Scientist: The target is a DUF4326 domain-containing protein: MGKVVNLYKEPYDVYIGRPGKGQTGYFGNPITVGKPCPLCNQTHNLSDTLICYERYLRNRIETDERFRLAVKSLQDKTLGCFCKPKPCHGDVLLTVAGELNDHS

The starting binder is a nanobody: EVQLQASGGGLVQPGGSLRLSCAASGIPVSILLISWYRQAPGKQREVVATIFSSGGTEYQDSVEGRFTISRDMAKNTVYLQMNSLKPEDTAVYFCNALSLLGRVRDYWGQGTQVTVSS

The predicted pose of the binder on its target:
């Protein structure tokens, strides 16, 4: 189905990183390791940022119908990020995209 | 340059039908997420129908069963067939396309007016 790849190592369909190099960062993780989290004001390590990212993602889906449709369309796409093989917000995106397509 | 051109609006009586067209140029419709939006006077723009690049579709509850979104790959066009039209369907209709390949890009067509009245 869908997968997340390191965009330096494999081809990808959709960029999911932060803004830069002509990318808007539409699917990017706004939560930065080592800085206060915009959601909870705590400073996170990598795994904790993914927990807060999931909360951010689910809230955005509930409040932004266009974003929800965009996430739903990711289910069968290859997502490119810089983080792999480490855990990545792209894994959260695919999990949530799968949920959106199962609740049709 | 990517462009979307919506057409097919008009004035119809309640119970009537219209077919809207969204012709795309510069990018194949097969790789786009395409939605029809509508905006009634004084209201926010809302999504009414979506066709995913996979071919799957999704509809707003109030139009399900009455509206059908489809695409013609040869004409590079997405259609919205609107049947059993009601006065509350009166709005300006817009097509929107989201390209996810490589760079995420968002495109809007010009609106086309649909008016349903006696």
């Amino acid at each position: 189905m869908g997968k997340v790849v390191n965009l330096y190592k494999e081809p990808y369909d959709v960029y999911i990183g932060r803004p830069g190099k002509g990318q808007t960062g539409y699917f990017g993780n706004p939560i930065t390791v080592g800085k206060p989290c915009p959601l909870c004001n705590q400073t996170h390590n990598l795994s904790d940022t993914l927990i807060c990212y999931e909360r951010y993602l689910r809230n955005r889906i509930e409040t932004d119908e266009r974003f929800r449709l965009a996430v739903k369309s990711l289910q069968d796409k290859t997502l490119g990020c810089f983080c792999k093989p480490k855990p990545c917000h792209g894994d959260v995106l695919l999990t949530v995209a799968g949920e959106l397509n199962d609740h049709s | 340059e990517v462009q979307l051109q919506a057409s097919g609006g008009g004035l119809v009586q309640p119970g009537g039908s219209l077919r809207l067209s969204c012709a795309a140029s510069g990018i194949p419709v097969s790789i786009l997420l395409i939605s029809w939006y509508r905006q009634a006077p004084g209201k926010q723009r809302e999504v009414v129908a979506t066709i995913f690049s996979s071919g799957g579709t999704e509809y707003q509850d109030s139009v399900e069963g009455r509206f059908t979104i489809s695409r013609d790959m040869a004409k590079n066009t997405v259609y919205l067939q609107m049947n059993s039209l009601k006065p509350e369907d009166t709005a300006v209709y817009f097509c929107n396309a989201l390209s996810l390949l490589g760079r995420v890009r968002d495109y809007w067509g010009q609106g086309t007016q649909v008016t349903v009245s006696s």

Where do they meet?

Colleague: Every structure and binding outcome here comes from computation, not measurement. Numbering runs sequentially along each chain, without an antibody scheme. The binder's CDR2 and nearby framework face a target helix bearing Arg68, Leu69, Lys72 and Ser73, with Lys77 on a strand beyond. CDR3 reaches the target's helical Arg66 and its loops around Asp13, Gln23, Tyr26 and Phe27.

Scientist: What does the binder substitution Ser53Asp do in CDR2?

Colleague: It is predicted to stabilize the complex, and this variant becomes the current lead. Serine hydrogen-bonds to target Lys77, whereas aspartate forms a salt bridge with it. Pairing the lysine with a full negative charge probably explains the gain.

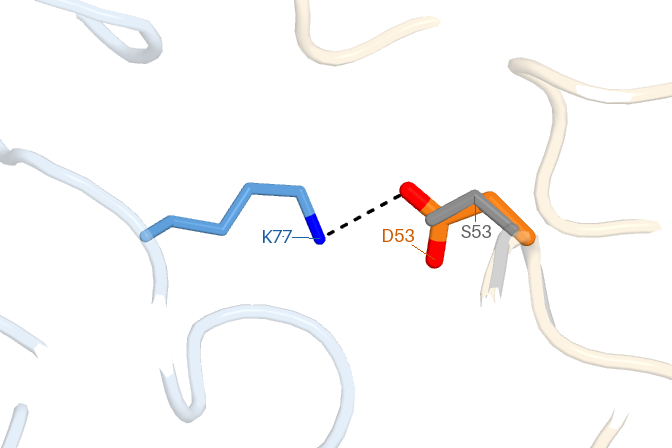
Ser53Asp beside target Lys77, with the old side chain gray, the new one orange and the target blue. Dashes in these pictures mark polar contacts in a single prediction; the text follows the consensus of the predictions, so the two can differ.

Scientist: What about Asp53Ser with Asp106Gln in CDR3?

Colleague: Predicted affinity decreases. Salt bridges to target Lys77 and Arg66 both become hydrogen bonds, and a new hydrogen bond from binder Tyr37 to that arginine apparently cannot compensate. Reverting position 53 already undoes a gain, so the cost of losing Asp106 is unclear.

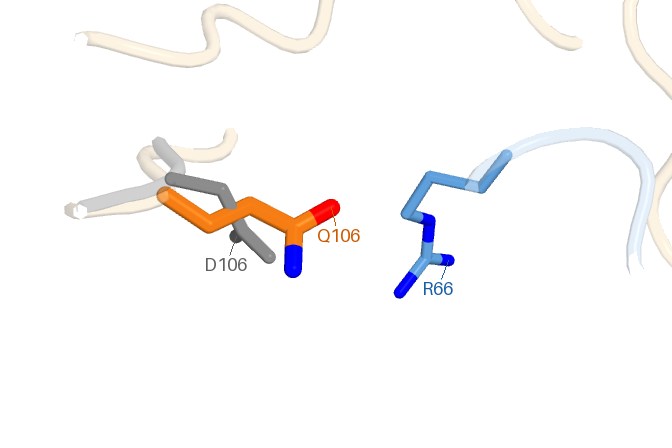
Asp106Gln beside target Arg66.

Scientist: And Asn96Phe with Leu100Phe, both in CDR3?

Colleague: The modelled interface deteriorates. Phe96 rests against target Arg66, which asparagine only grazes, while Phe100 extends leucine's contact with target Phe27 to Val14, Ser73 and Lys77. The added contacts do not explain the loss, and neither ring can be singled out.

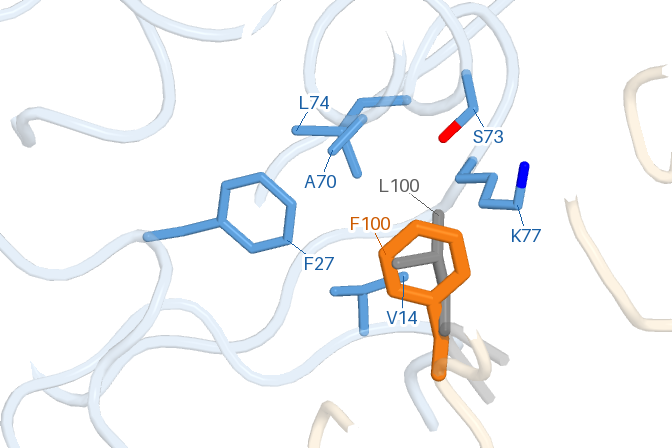
Leu100Phe among target Val14, Phe27, Ser73 and Lys77.

Scientist: How does Phe52Trp in CDR2 fare with Gly102Glu in CDR3?

Colleague: Predicted affinity is much lower. In the current lead, Phe52 lies against target Leu69, Lys72 and Ser73, and Gly102 pairs its backbone with target Asp13. The variant cannot be placed reliably. The larger ring may crowd the helix, or glutamate may repel that aspartate.

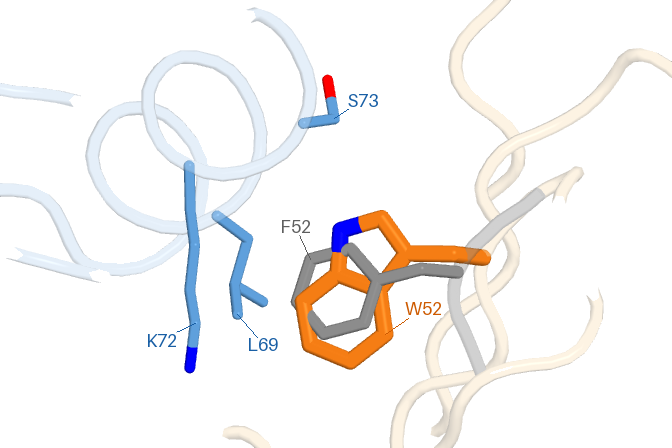
Phe52Trp with target Leu69, Lys72 and Ser73.

Scientist: What happens with Val104Phe in CDR3?

Colleague: Predicted affinity is essentially unchanged, so valine stays. It touches target Tyr26 and Phe27, while phenylalanine keeps only Tyr26, and binder Leu98 loses target Ala70. A broader aromatic surface may offset those losses.

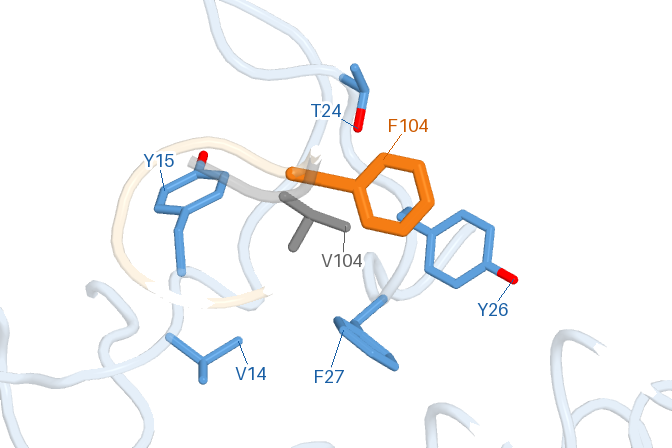
Val104Phe near target Tyr26 and Phe27.

Scientist: And Asp53Glu with Arg103Leu in CDR3?

Colleague: The modelled interface holds level, and neither is kept. Glutamate preserves the salt bridge to target Lys77, suggesting that charge matters more than length there. Leucine trades arginine's packing and hydrogen bond at the backbone of target Gly22 for packing against Gln23.

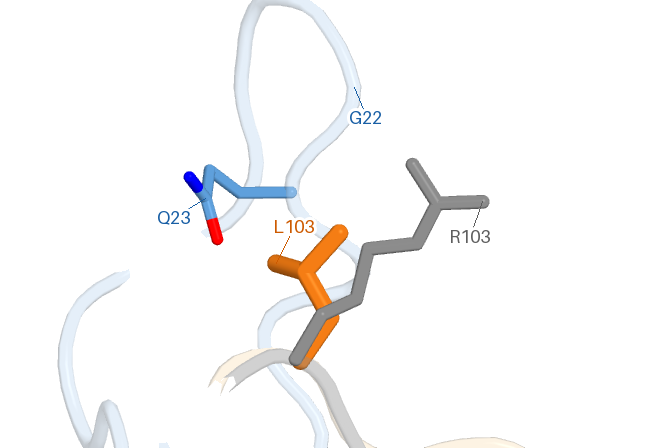
Arg103Leu beside target Gly22 and Gln23.

Scientist: What does Phe52Trp do alone?

Colleague: It is predicted to destabilize the complex severely. Phenylalanine's fit over target Leu69, Lys72 and Ser73 gives way to no dependable arrangement, perhaps because the indole is too bulky. This substitution could therefore account for the earlier loss without any help from Gly102Glu.

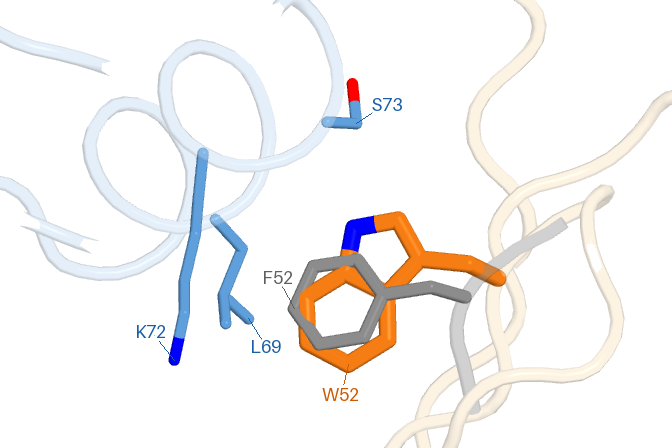
Phe52Trp beside target Leu69, Lys72 and Ser73.

Scientist: And Phe52Leu?

Colleague: Predicted affinity decreases sharply. Leucine still reaches target Lys72 but loses Leu69 and Ser73. Hydrophobicity alone seems insufficient: the flat phenyl ring probably spans this stretch of helix in a way that a smaller, branched side chain cannot.

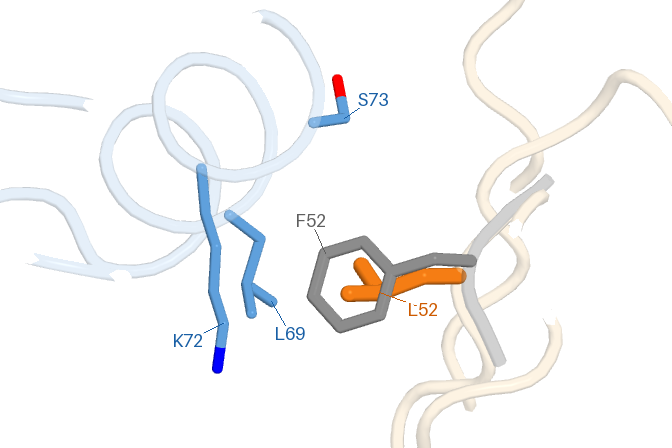
Phe52Leu with target Leu69, Lys72 and Ser73.

Scientist: What about Phe52Pro with Asp53Ser?

Colleague: The modelled interface deteriorates greatly, leaving the binder's placement uncertain. The variant removes both the ring on the target helix and the charge paired with target Lys77. Proline may also distort CDR2 by restricting its backbone.

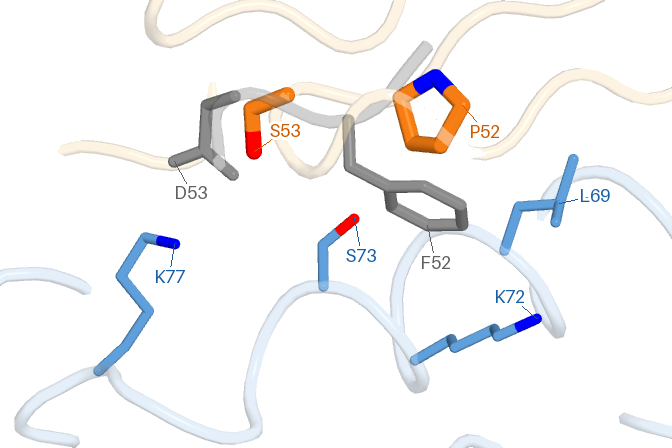
Phe52Pro and Asp53Ser with target Leu69, Lys72, Ser73 and Lys77.

Scientist: How about Gly102Arg with Arg103Thr?

Colleague: Predicted affinity increases, and both enter the current lead. Arg102 keeps glycine's backbone hydrogen bond to target Asp13, also pairs with the backbone of Tyr15, and lies against Tyr12. Thr103 gives up target Gly22 to touch and hydrogen-bond Gln23, while binder Tyr37 settles against target Arg66. A long side chain beside the tyrosine and a short polar one beside the glutamine plausibly suit these loops, though their contributions cannot be separated.

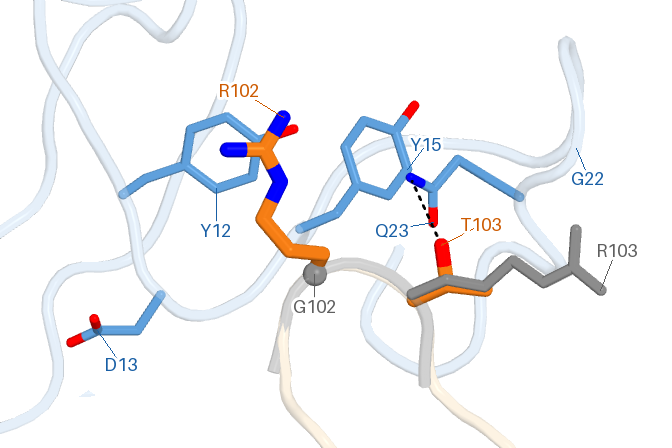
Gly102Arg and Arg103Thr with target Tyr12, Asp13, Tyr15, Gly22 and Gln23.

Scientist: What follows from Phe52Met with Leu100Pro?

Colleague: Predicted affinity is far lower, and no trustworthy binding geometry emerges. Flexible methionine replaces the ring on the target helix, and proline replaces a leucine touching target Val14 and Phe27. Either poorer packing or a strained CDR3 could be responsible.

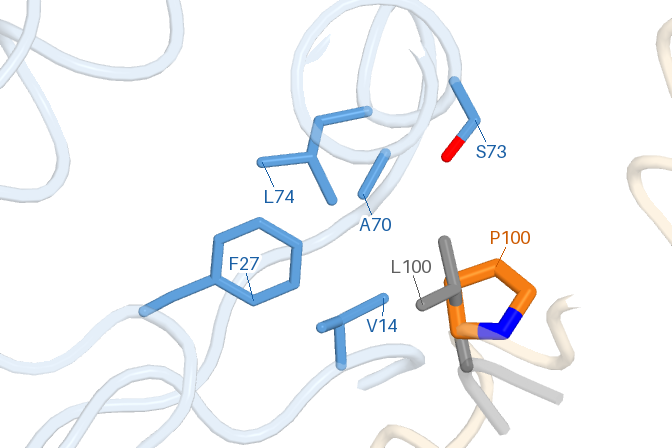
Leu100Pro near target Val14, Phe27 and Leu74.

Scientist: And Leu100Val with Val104Phe?

Colleague: The modelled interface improves, making this the current lead. Val100 retains target Val14 and Phe27 and adds Leu74 and Lys77, and binder Leu101 now meets that lysine too. Phe104 again keeps target Tyr26 but loses Phe27. Since Val104Phe alone is neutral in an earlier background, the compact Val100 may be letting the loop sit closer, although no variant isolates it.

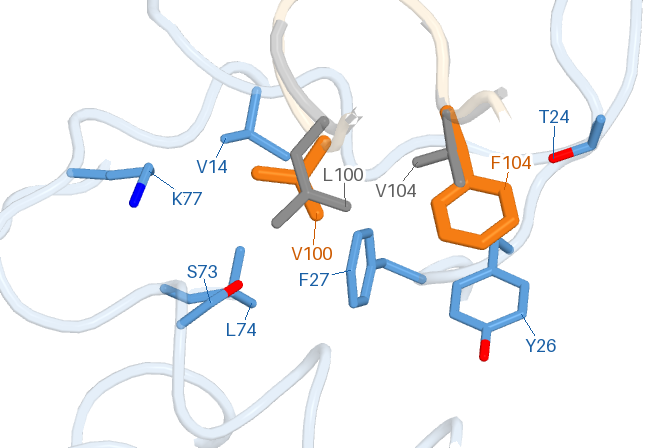
Leu100Val and Val104Phe among target Val14, Tyr26, Phe27, Leu74 and Lys77.

Scientist: What about Glu58Thr in CDR2 with Asn96Asp?

Colleague: Together they are predicted to destabilize the complex strongly. Glu58 forms salt bridges with target Arg68 and Lys72, whereas threonine merely brushes the target's Leu69, Lys72 and Ser104. Asp96 turns a marginal contact with target Arg66 into a salt bridge, and binder Asp106 gains packing there. That arginine already has an acidic partner, so the new bridge may be a poor exchange for those lost.

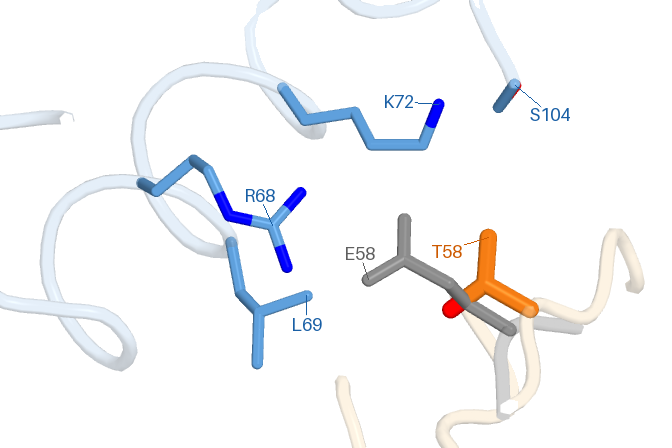
Glu58Thr with target Arg68, Leu69, Lys72 and Ser104.

Scientist: How do Arg102Lys and Phe104Val fare?

Colleague: Predicted affinity hardly moves, so the current lead stands. Lysine preserves the backbone pairing and the packing against target Tyr12, adding a hydrogen bond to that residue's backbone. Val104 regains target Phe27 and binder Leu98 regains target Ala70, but Val100 loses target Leu74. Both substituted positions appear to have some latitude.

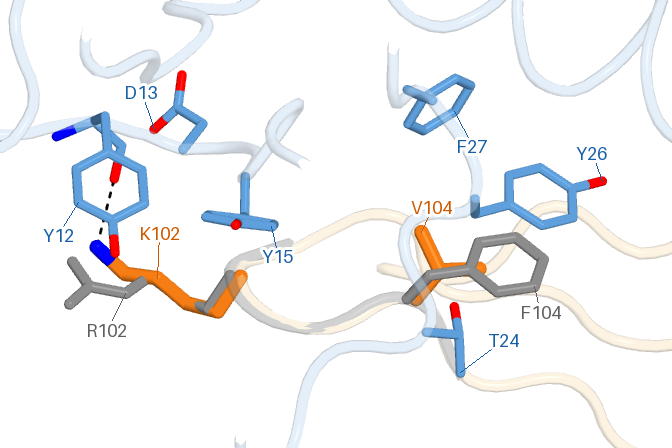
Arg102Lys and Phe104Val with target Tyr12, Asp13, Tyr15, Tyr26 and Phe27.

Scientist: And Phe52Thr with Phe104His?

Colleague: There is a large decrease in predicted affinity. Threonine makes no lasting contact with the helix that Phe52 covers, while histidine still meets target Tyr26. Binder Glu58 also comes near the like-charged target Glu65, and Val100 loses target Leu74, although Arg102 gains a hydrogen bond to target Tyr12. The missing ring at 52 is the likelier cause.

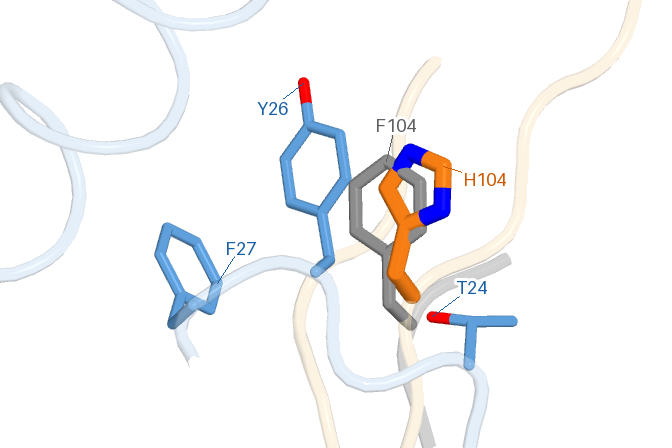
Phe104His beside target Thr24, Tyr26 and Phe27.

Scientist: What do Asn96Lys and Val100Thr do?

Colleague: The modelled interface deteriorates severely, with no reliable placement of the binder. Lysine could bring positive charge toward target Arg66, which Asn96 skims. Threonine puts a hydroxyl where valine meets the target's hydrophobic Val14, Phe27 and Leu74. Either might be costly.

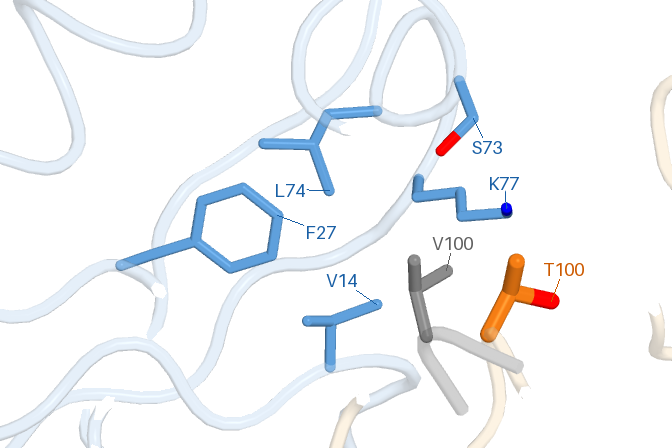
Val100Thr among target Val14, Phe27, Leu74 and Lys77.

Scientist: What about Asp53Arg with Arg102Met?

Colleague: Predicted affinity decreases steeply, and the new contacts are uncertain. Arginine at 53 would replace attraction to target Lys77 with repulsion, a plausible cause. Methionine might also disturb the contacts Arg102 makes with target Tyr12, Asp13 and Tyr15.

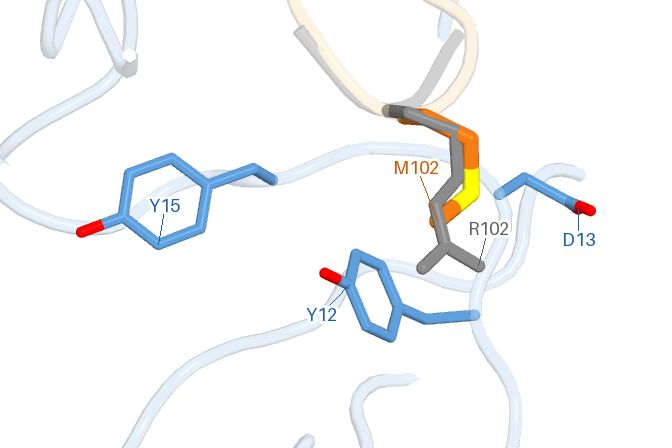
Arg102Met with target Tyr12, Asp13 and Tyr15.

Scientist: And Thr50Met with Phe52Glu, both in CDR2?

Colleague: Predicted affinity is lower. Met50 adds target Glu65 to threonine's contact with Leu69. Glu52 loses target Ser73 but keeps Leu69 and Lys72, forming a salt bridge with the lysine. Among other shifts, binder Trp108 leaves target Arg66, Val100 leaves target Leu74, and Glu58 approaches target Glu65. The loss is milder than in other variants lacking Phe52, perhaps because the salt bridge or methionine partly compensates.

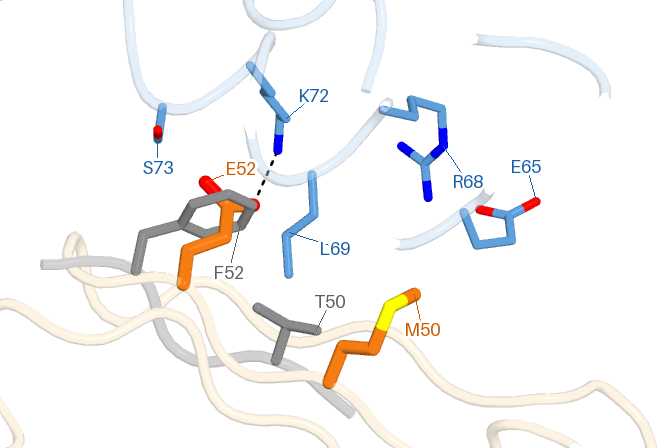
Phe52Glu and Thr50Met with target Glu65, Leu69, Lys72 and Ser73.

Scientist: How does Leu33Ile in CDR1 fare with Ser99Ala in CDR3?

Colleague: The pair is predicted to stabilize the complex and joins the current lead. Residue 33 touches target Ser73 either way, and residue 99 has no persistent target contact before or after, so their own contacts do not explain the gain. Binder Leu98 regains target Ala70, which may reflect a subtle change in loop shape.

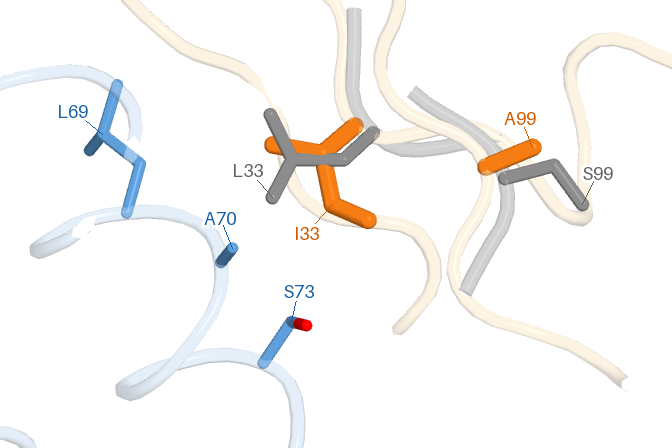
Leu33Ile and Ser99Ala near target Leu69, Ala70 and Ser73.

Scientist: Which design is best overall?

Colleague: The one carrying Leu33Ile, Ser53Asp, Ser99Ala, Leu100Val, Gly102Arg, Arg103Thr and Val104Phe. Its predicted affinity is far higher than the starting binder's, and its interface is modelled with confidence: EVQLQASGGGLVQPGGSLRLSCAASGIPVSILIISWYRQAPGKQREVVATIFDSGGTEYQDSVEGRFTISRDMAKNTVYLQMNSLKPEDTAVYFCNALAVLRTFRDYWGQGTQVTVSS

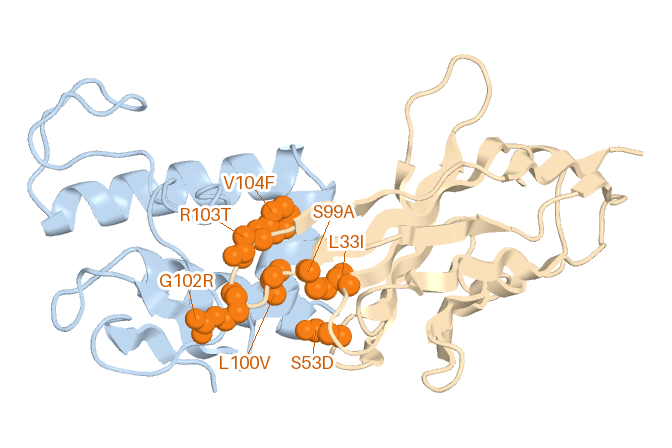
The final complex, with the target pale blue, the binder pale orange and side chains that differ from the start as orange spheres.

Scientist: So what does this target want from a binder?

Colleague: The predictions favor phenylalanine at binder position 52, lying across target Leu69, Lys72 and Ser73. They also favor acidic partners for the target's basic residues: position 53 for Lys77, 58 for Arg68 and Lys72, and, less certainly, 106 for Arg66.

In CDR3, they favor a compact hydrophobic residue at 100 near target Phe27, and arginine or lysine at 102, lying along target Tyr12 with its backbone paired to Asp13 and Tyr15. Threonine at 103 accompanies it, facing target Gln23, while either valine or phenylalanine at 104 covers target Tyr26. Binder Ile33 and Ala99 are favored as a pair.

The clearest thing to avoid is replacing Phe52, even with another hydrophobic residue. On evidence from paired substitutions only, the predictions also discourage removing the acid at 58, placing positive charge at 53 or 96, and putting proline, threonine or phenylalanine at 100.